A histidine, the only aromatic residue of the site, sat on a helix amid charged side chains and a few leucines. This surface belonged to the target, an NADPH-dependent FMN reductase from candidate-phyla bacteria, against which variants of a 63-residue helical minibinder were ranked. All structures and binding outcomes described here were computed rather than measured.

Target sequence: MERLNIPVLLGTAREGRASEGPAKYIHRLLLEKDVESALIDPRDYHEKKTFEKERVQPWADIMKRADGLVIVTPEYNHGYPGPLKEMLDALYEEFARKPVAVCGVSAGMLGGARVVEQVKLVAIELHMCPIRESVYFSDVRNLFNEKGDITDPGFDARCAQMFEELFWFTRALKAGREGVVRE

Starting binder sequence: GVERAFELFRQTMAYDIGELKRNLKEASSDEEKAKAVKLFIEEAESATDRLIKLLKKALEAMQ

Predicted complex (target, then binder):
Amino acid sequence: MERLNIPVLLGTAREGRASEGPAKYIHRLLLEKDVESALIDPRDYHEKKTFEKERVQPWADIMKRADGLVIVTPEYNHGYPGPLKEMLDALYEEFARKPVAVCGVSAGMLGGARVVEQVKLVAIELHMCPIRESVYFSDVRNLFNEKGDITDPGFDARCAQMFEELFWFTRALKAGREGVVRE
Amino acid sequence: GVERAFELFRQTMAYDIGELKRNLKEASSDEEKAKAVKLFIEEAESATDRLIKLLKKALEAMQ
């Protein structure tokens, strides 16, 4: 069985840490399920010249190899961080016809539910297929212990449900891109 | 398996090293630098524990 390639894109901002725990957690779960996955931090790619090829090429190469994508983003002022938008704006064809799961992070109760929907609209424009299942990391300051481990065991089941849908679409769309589906 | 356990460990450590470097560069005091190092130590201990756990699982499967 061919291994899927599904990187995790962190929607980091000034605080970074609020969404790093959830992103690291999802990334670990993907690797444990034998999925190839890079953990992508926009701070390593955030530059003054967003479309300069030399600086973007590592990001482009990752997405060219990717079969699908997970985005984990905090909700800032009902929206998503600027660095995440810059990463999404830096590419186009590399995203096309790939599924994306979008997960939200917040200090409050809603777990970034608003930002998740806004990111899905961007993904639609990039010709991606946003999936229905999402994981919402609410009350994130109390969700991870001092070692960075998640403290609510219910998240394993929620992520498994999201991965089941994501992997199905990832395999289906991969087959489509590889010429099973006529243009 | 053993290759997957090391892959997880390498990627976790690579990310955590990058985080430490950024935090040290942005720190404005020795207190902030100490916090950054302490966080890295805790994350490194956790990553090592996971590696050992996964290797023990792999060993059991070979027996």

Each mutant was made from, and compared with, the best design so far, called the template. The starting design, which had no reliably modelled placement on the target, was the first template.

## Mutant 1: positions 39 and 42

The pair p.Leu39Lys and p.Glu42Ala was flagged for a predicted affinity gain. The binder now took a defined position, with Lys39 on its second helix forming a salt bridge to target Glu20 and Ala42 grazing target Glu146 and Lys147. The new charge pair may have helped, as may removing an acid near Glu146, but the effects were not separated. This mutant became the template.

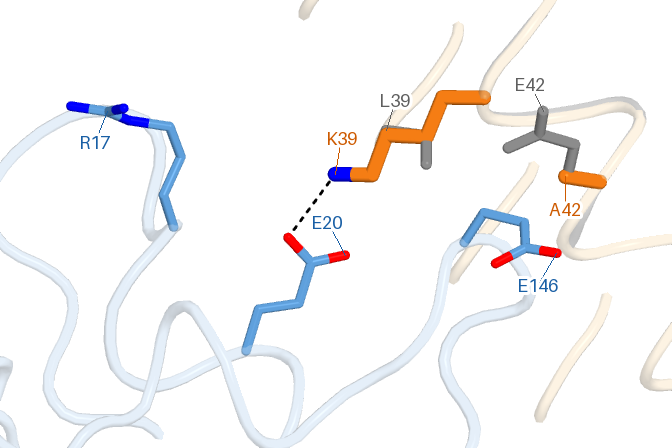
Mutations p.Leu39Lys and p.Glu42Ala, with old side chains in gray, new ones in orange, and target Arg17, Glu20 and Glu146 in blue. Throughout, dashed lines are the polar contacts of just the one model drawn; the description keeps to bonds found in a majority of the models.

## Mutant 2: positions 43 and 49

With p.Glu43Arg and p.Asp49Ala, predicted binding underperformed the template. Binder Glu43 had formed a salt bridge with target Lys24, despite lying near Glu20, and binder Asp49 had paired with target Lys147. The mutant could not be placed reliably, perhaps because these lysines lost acidic partners, although neither mutation could be blamed alone.

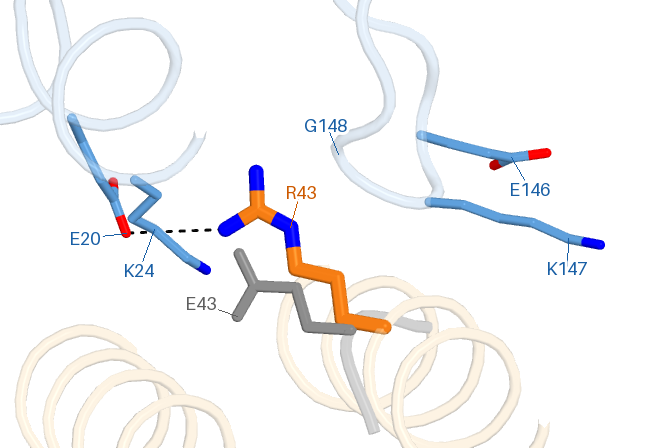
Mutation p.Glu43Arg beside target Glu20, Lys24, Glu146 and Lys147.

## Mutant 3: position 15

In the p.Tyr15Asp mutant, the modelled interaction was greatly weakened. Tyr15, on the binder's first helix, had rested against target Glu20, Lys24, Leu39 and Asp41 and hydrogen-bonded to Asp41. No dependable complex emerged with aspartate, which probably both removed the ring's packing and put a negative charge between target acids.

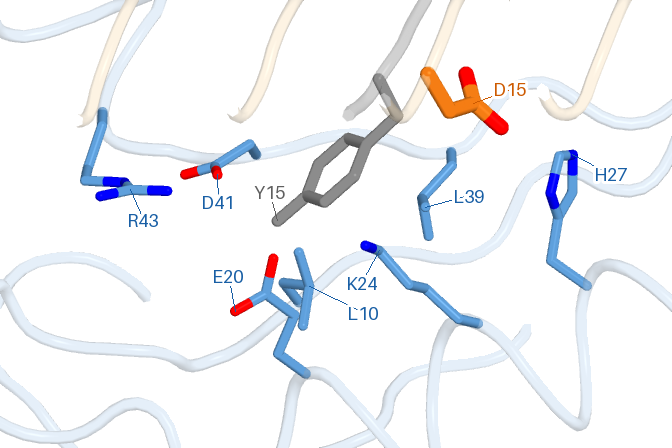
Mutation p.Tyr15Asp among target Glu20, Lys24, Leu39 and Asp41.

## Mutant 4: position 39

Mutation p.Lys39Met was flagged for a predicted affinity loss. Methionine lay against target Arg17 but gave up the salt bridge to Glu20, and a new hydrogen bond from binder Tyr15 to that glutamate did not compensate. This suggested that the lysine's charge mattered.

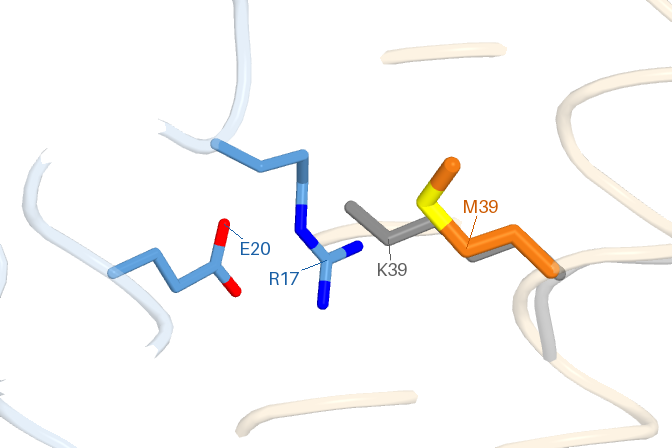
Mutation p.Lys39Met near target Arg17 and Glu20.

## Mutant 5: positions 7 and 16

With p.Glu7Leu and p.Asp16Ala, computed binding fell far below the template's. Binder Glu7 had only brushed target Leu31, whereas binder Asp16 had formed a salt bridge with target Lys24, close to Glu20. The mutant had no settled placement. Loss of the bridge was a plausible cause, though the mutations were not tested singly.

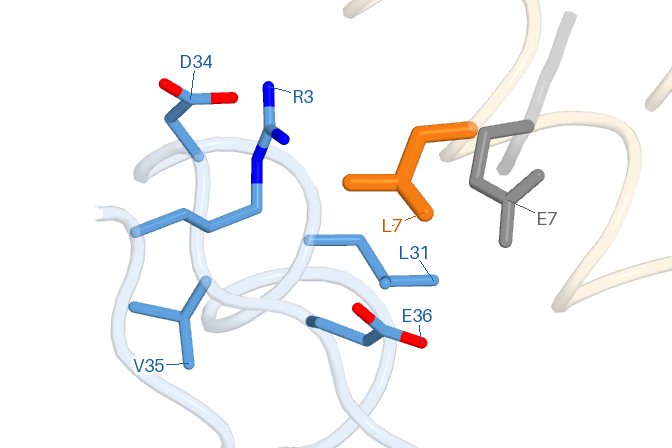
Mutation p.Glu7Leu with target Arg3, Leu31 and Asp34.

## Mutant 6: position 15

In the p.Tyr15Trp mutant, the predicted interaction was essentially preserved. Tryptophan kept the tyrosine's packing partners, reached target Leu10, and hydrogen-bonded to target Glu20 instead of Asp41. Elsewhere, binder Glu19 gained a salt bridge with target Arg17, while binder Glu26 approached the like-charged target Glu15. Another aromatic hydrogen-bond donor thus appeared acceptable, but the template kept Tyr15.

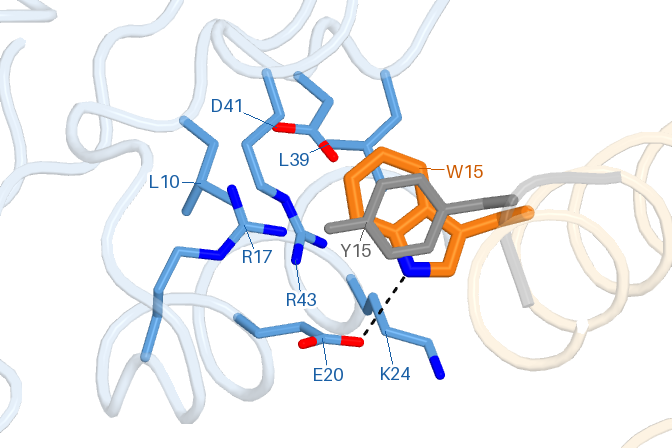
Mutation p.Tyr15Trp among target Leu10, Glu20, Lys24, Leu39 and Asp41.

## Mutant 7: position 15

The prediction for p.Tyr15Gln signalled a loss of affinity. The tyrosine's packing and its hydrogen bond to target Asp41 gave way to an uncertain binding geometry. Glutamine can also donate hydrogen bonds, so the missing feature was probably the broad aromatic surface.

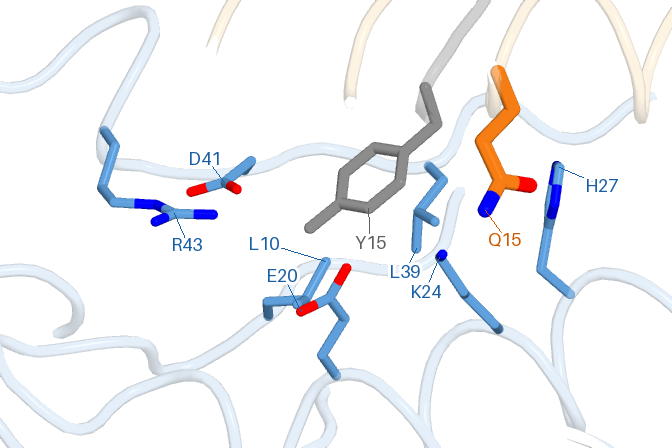
Mutation p.Tyr15Gln with target Glu20, Lys24, Leu39 and Asp41.

## Mutant 8: positions 22 and 46

The mutant carrying p.Arg22Glu and p.Ser46Arg greatly underperformed the template in predicted binding. Binder Arg22 had bridged to target Asp41 and Asp44 while lying against Arg43, and binder Ser46 had contacted target Lys147 and hydrogen-bonded to Asp149. No trustworthy complex was obtained. A glutamate facing aspartates, a bulky cation beside a lysine, or both could have been responsible.

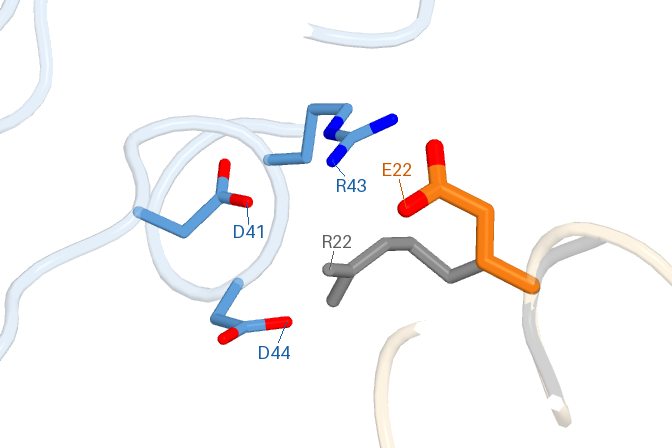
Mutation p.Arg22Glu, laid onto the template's pose, with target Asp41, Arg43 and Asp44.

## Mutant 9: positions 22 and 42

With p.Arg22Pro and p.Ala42Val, the computed interaction was severely weakened, and the binder's position became uncertain. Proline could not replace the arginine's salt bridges to target Asp41 and Asp44, and it may have distorted the first helix. Valine added bulk where alanine had skimmed target Glu146 and Lys147, but its share of the loss was unknown.

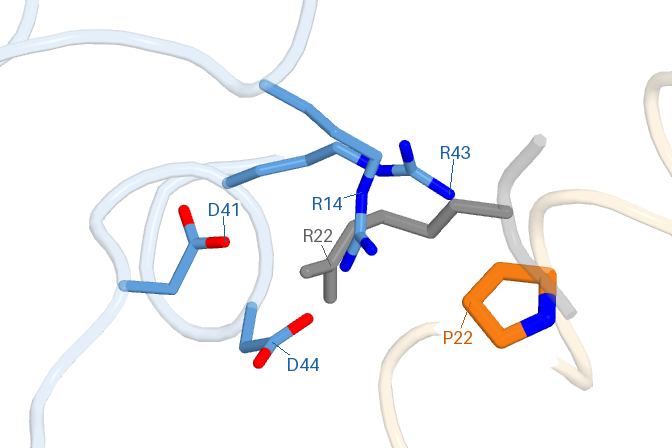
Mutation p.Arg22Pro near target Arg14, Asp41, Arg43 and Asp44.

## Mutant 10: position 4

Mutation p.Arg4Asp was flagged for lower predicted affinity. Arg4, near the start of the binder's first helix, had lain against target Asp34 in a salt bridge. The mutant lacked a well-defined placement, consistent with attraction having turned into repulsion.

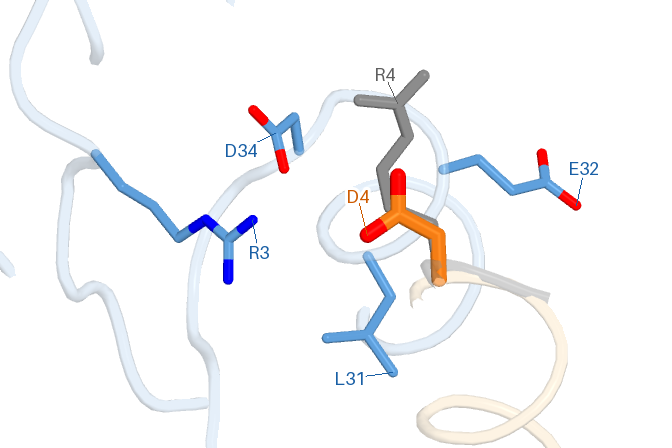
Mutation p.Arg4Asp beside target Leu31, Glu32 and Asp34.

## Mutant 11: position 42

Modelled binding of the p.Ala42Tyr mutant fell short of the template's. Like alanine, tyrosine made only glancing contact with target Glu146 and Lys147, so the contacts did not explain the loss.

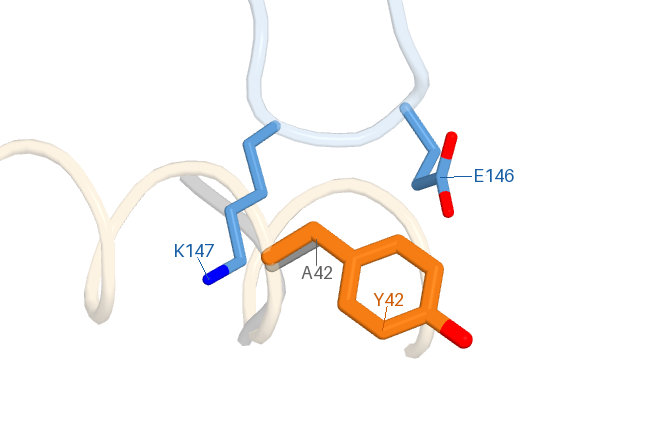
Mutation p.Ala42Tyr next to target Glu146 and Lys147.

## Mutant 12: position 4

In the p.Arg4Phe mutant, the predicted interaction was roughly maintained. Phenylalanine traded the salt bridge with target Asp34 for packing against Leu31 and Glu32, and binder Glu7 also settled onto Leu31. Binder Ser46 moved its hydrogen bond from target Asp149 to the Lys147 backbone. Nonpolar contact seemed to offset the lost charge pair, and the template was unchanged.

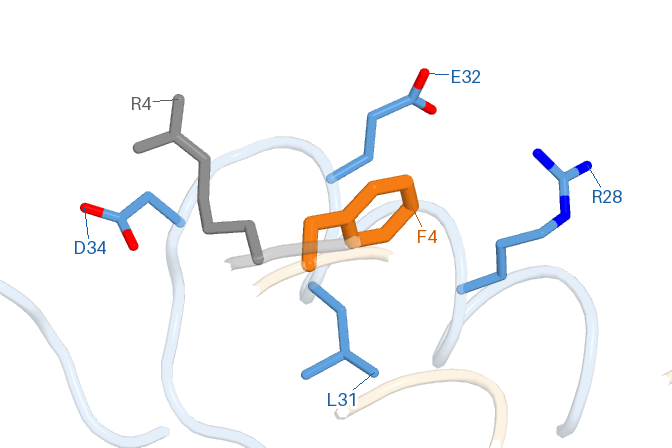
Mutation p.Arg4Phe with target Arg28, Leu31, Glu32 and Asp34.

## Mutant 13: positions 11 and 15

The pair p.Gln11His and p.Tyr15Trp was predicted to leave affinity about the same. Binder Gln11 had hydrogen-bonded to target His27, the site's histidine, and to the Ser37 backbone. His11 lost those bonds but still lay against His27 and also reached target Leu31. Trp15 again added target Leu10 and bonded to Glu20, while binder Glu7 and Glu19 gained salt bridges with target Arg3 and Arg17, respectively. Gains and losses may have balanced, and neither mutation was retained.

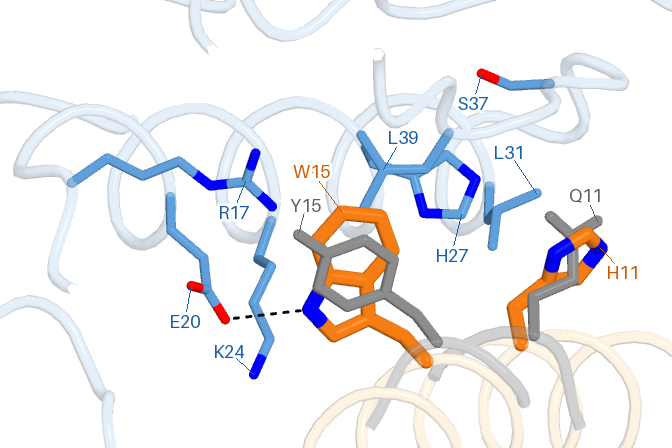
Mutations p.Gln11His and p.Tyr15Trp with target Glu20, His27, Leu31 and Ser37.

## Mutant 14: position 50

The p.Arg50Glu mutant trailed the template in computed binding. Binder Arg50 had formed a salt bridge with target Asp149 and rested against Arg28 despite their shared charge. Glutamate lost these contacts and sat near target Glu32, so the replacement of a charge pair by repulsion was a likely cause.

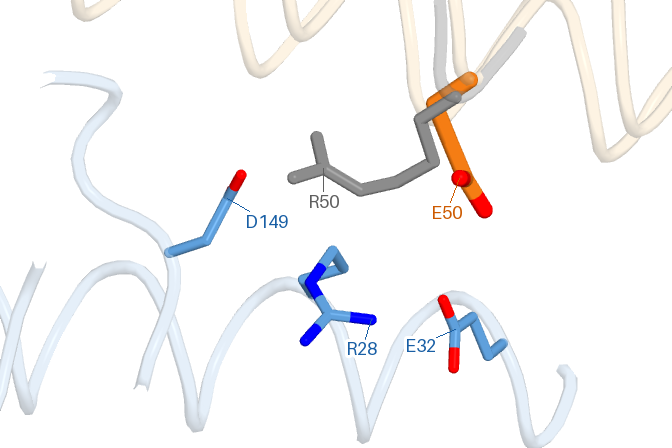
Mutation p.Arg50Glu among target Arg28, Glu32 and Asp149.

## Mutant 15: position 46

In the p.Ser46Gly mutant, the predicted interaction was greatly strengthened. Glycine gave up the serine's hydrogen bond to target Asp149 and only grazed Lys147. However, binder Ala42 now packed against target Glu146, and binder Arg50 hydrogen-bonded to the Lys147 backbone. Although glycine usually destabilizes helices, removing the side chain may have let the second helix sit closer to this target loop. This mutant became the template.

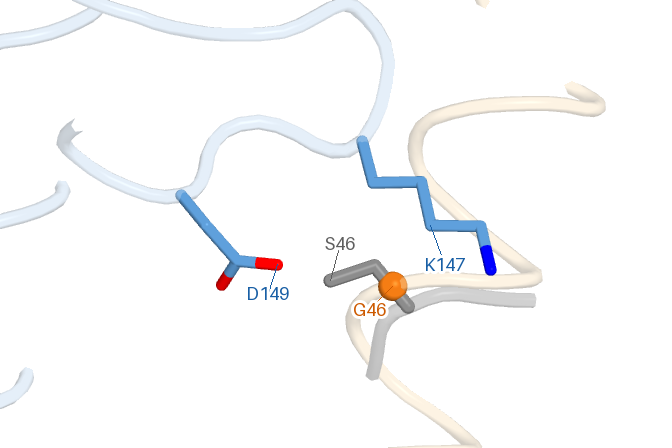
Mutation p.Ser46Gly beside target Lys147 and Asp149.

## Mutant 16: position 4

Mutation p.Arg4Met was flagged for a gain in predicted affinity. In the new template, Arg4 had contacted target Leu31 and bridged to Asp34, but lay near the like-charged target Arg3. Methionine packed against target Leu31 and Glu32, while binder Arg22 lost its bridge to target Asp41. Nonpolar packing without the repulsion may have helped. Phenylalanine had reached the same residues with no benefit, a difference that could reflect methionine's flexibility or the changed template. The mutation was retained.

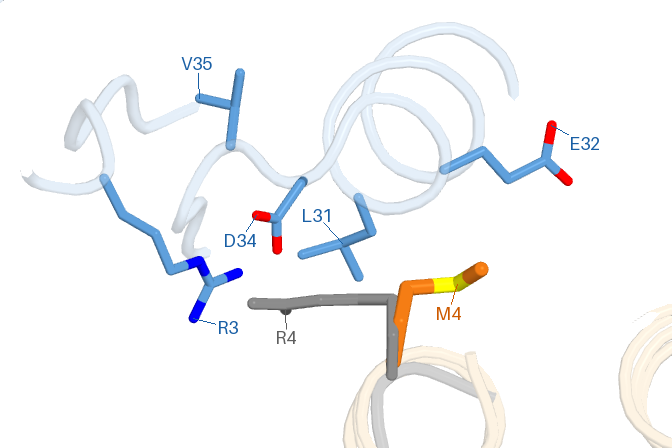
Mutation p.Arg4Met with target Arg3, Leu31, Glu32 and Asp34.

## The resulting design

The best design carried p.Arg4Met, p.Leu39Lys, p.Glu42Ala and p.Ser46Gly. Its predicted binding far exceeded that of the starting design, and its interface was modelled with confidence.

Final binder sequence: GVEMAFELFRQTMAYDIGELKRNLKEASSDEEKAKAVKKFIAEAEGATDRLIKLLKKALEAMQ

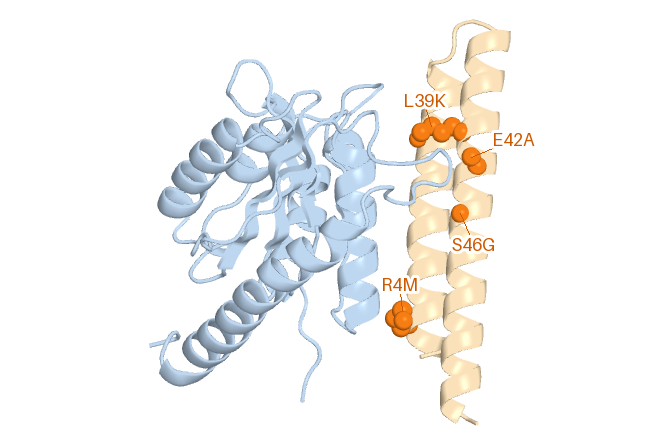
The final complex, with the target in pale blue, the binder in pale orange, and side chains that differ from the start as orange spheres.

On the binder's first helix, the predictions favored an aromatic hydrogen-bond donor at position 15, either tyrosine or tryptophan, against target Glu20, Lys24, Leu39 and Asp41. They also favored methionine at position 4, which joined binder Glu7 and Leu8 around target Leu31, while binder Gln11 engaged target His27. On the second helix, they favored lysine at 39 for target Glu20, arginine at 50 for target Asp149, and small residues, alanine at 42 and especially glycine at 46, facing the target loop at Glu146 and Lys147.

Paired mutations gave less direct support for keeping binder Asp16 and Glu43 opposite target Lys24, binder Asp49 opposite target Lys147, and binder Arg22 opposite target Asp44. The predictions disfavored acids at binder positions 4, 15 and 50, loss of the ring at 15 or the charge at 39, a bulky ring at 42, and probably glutamate or proline at 22.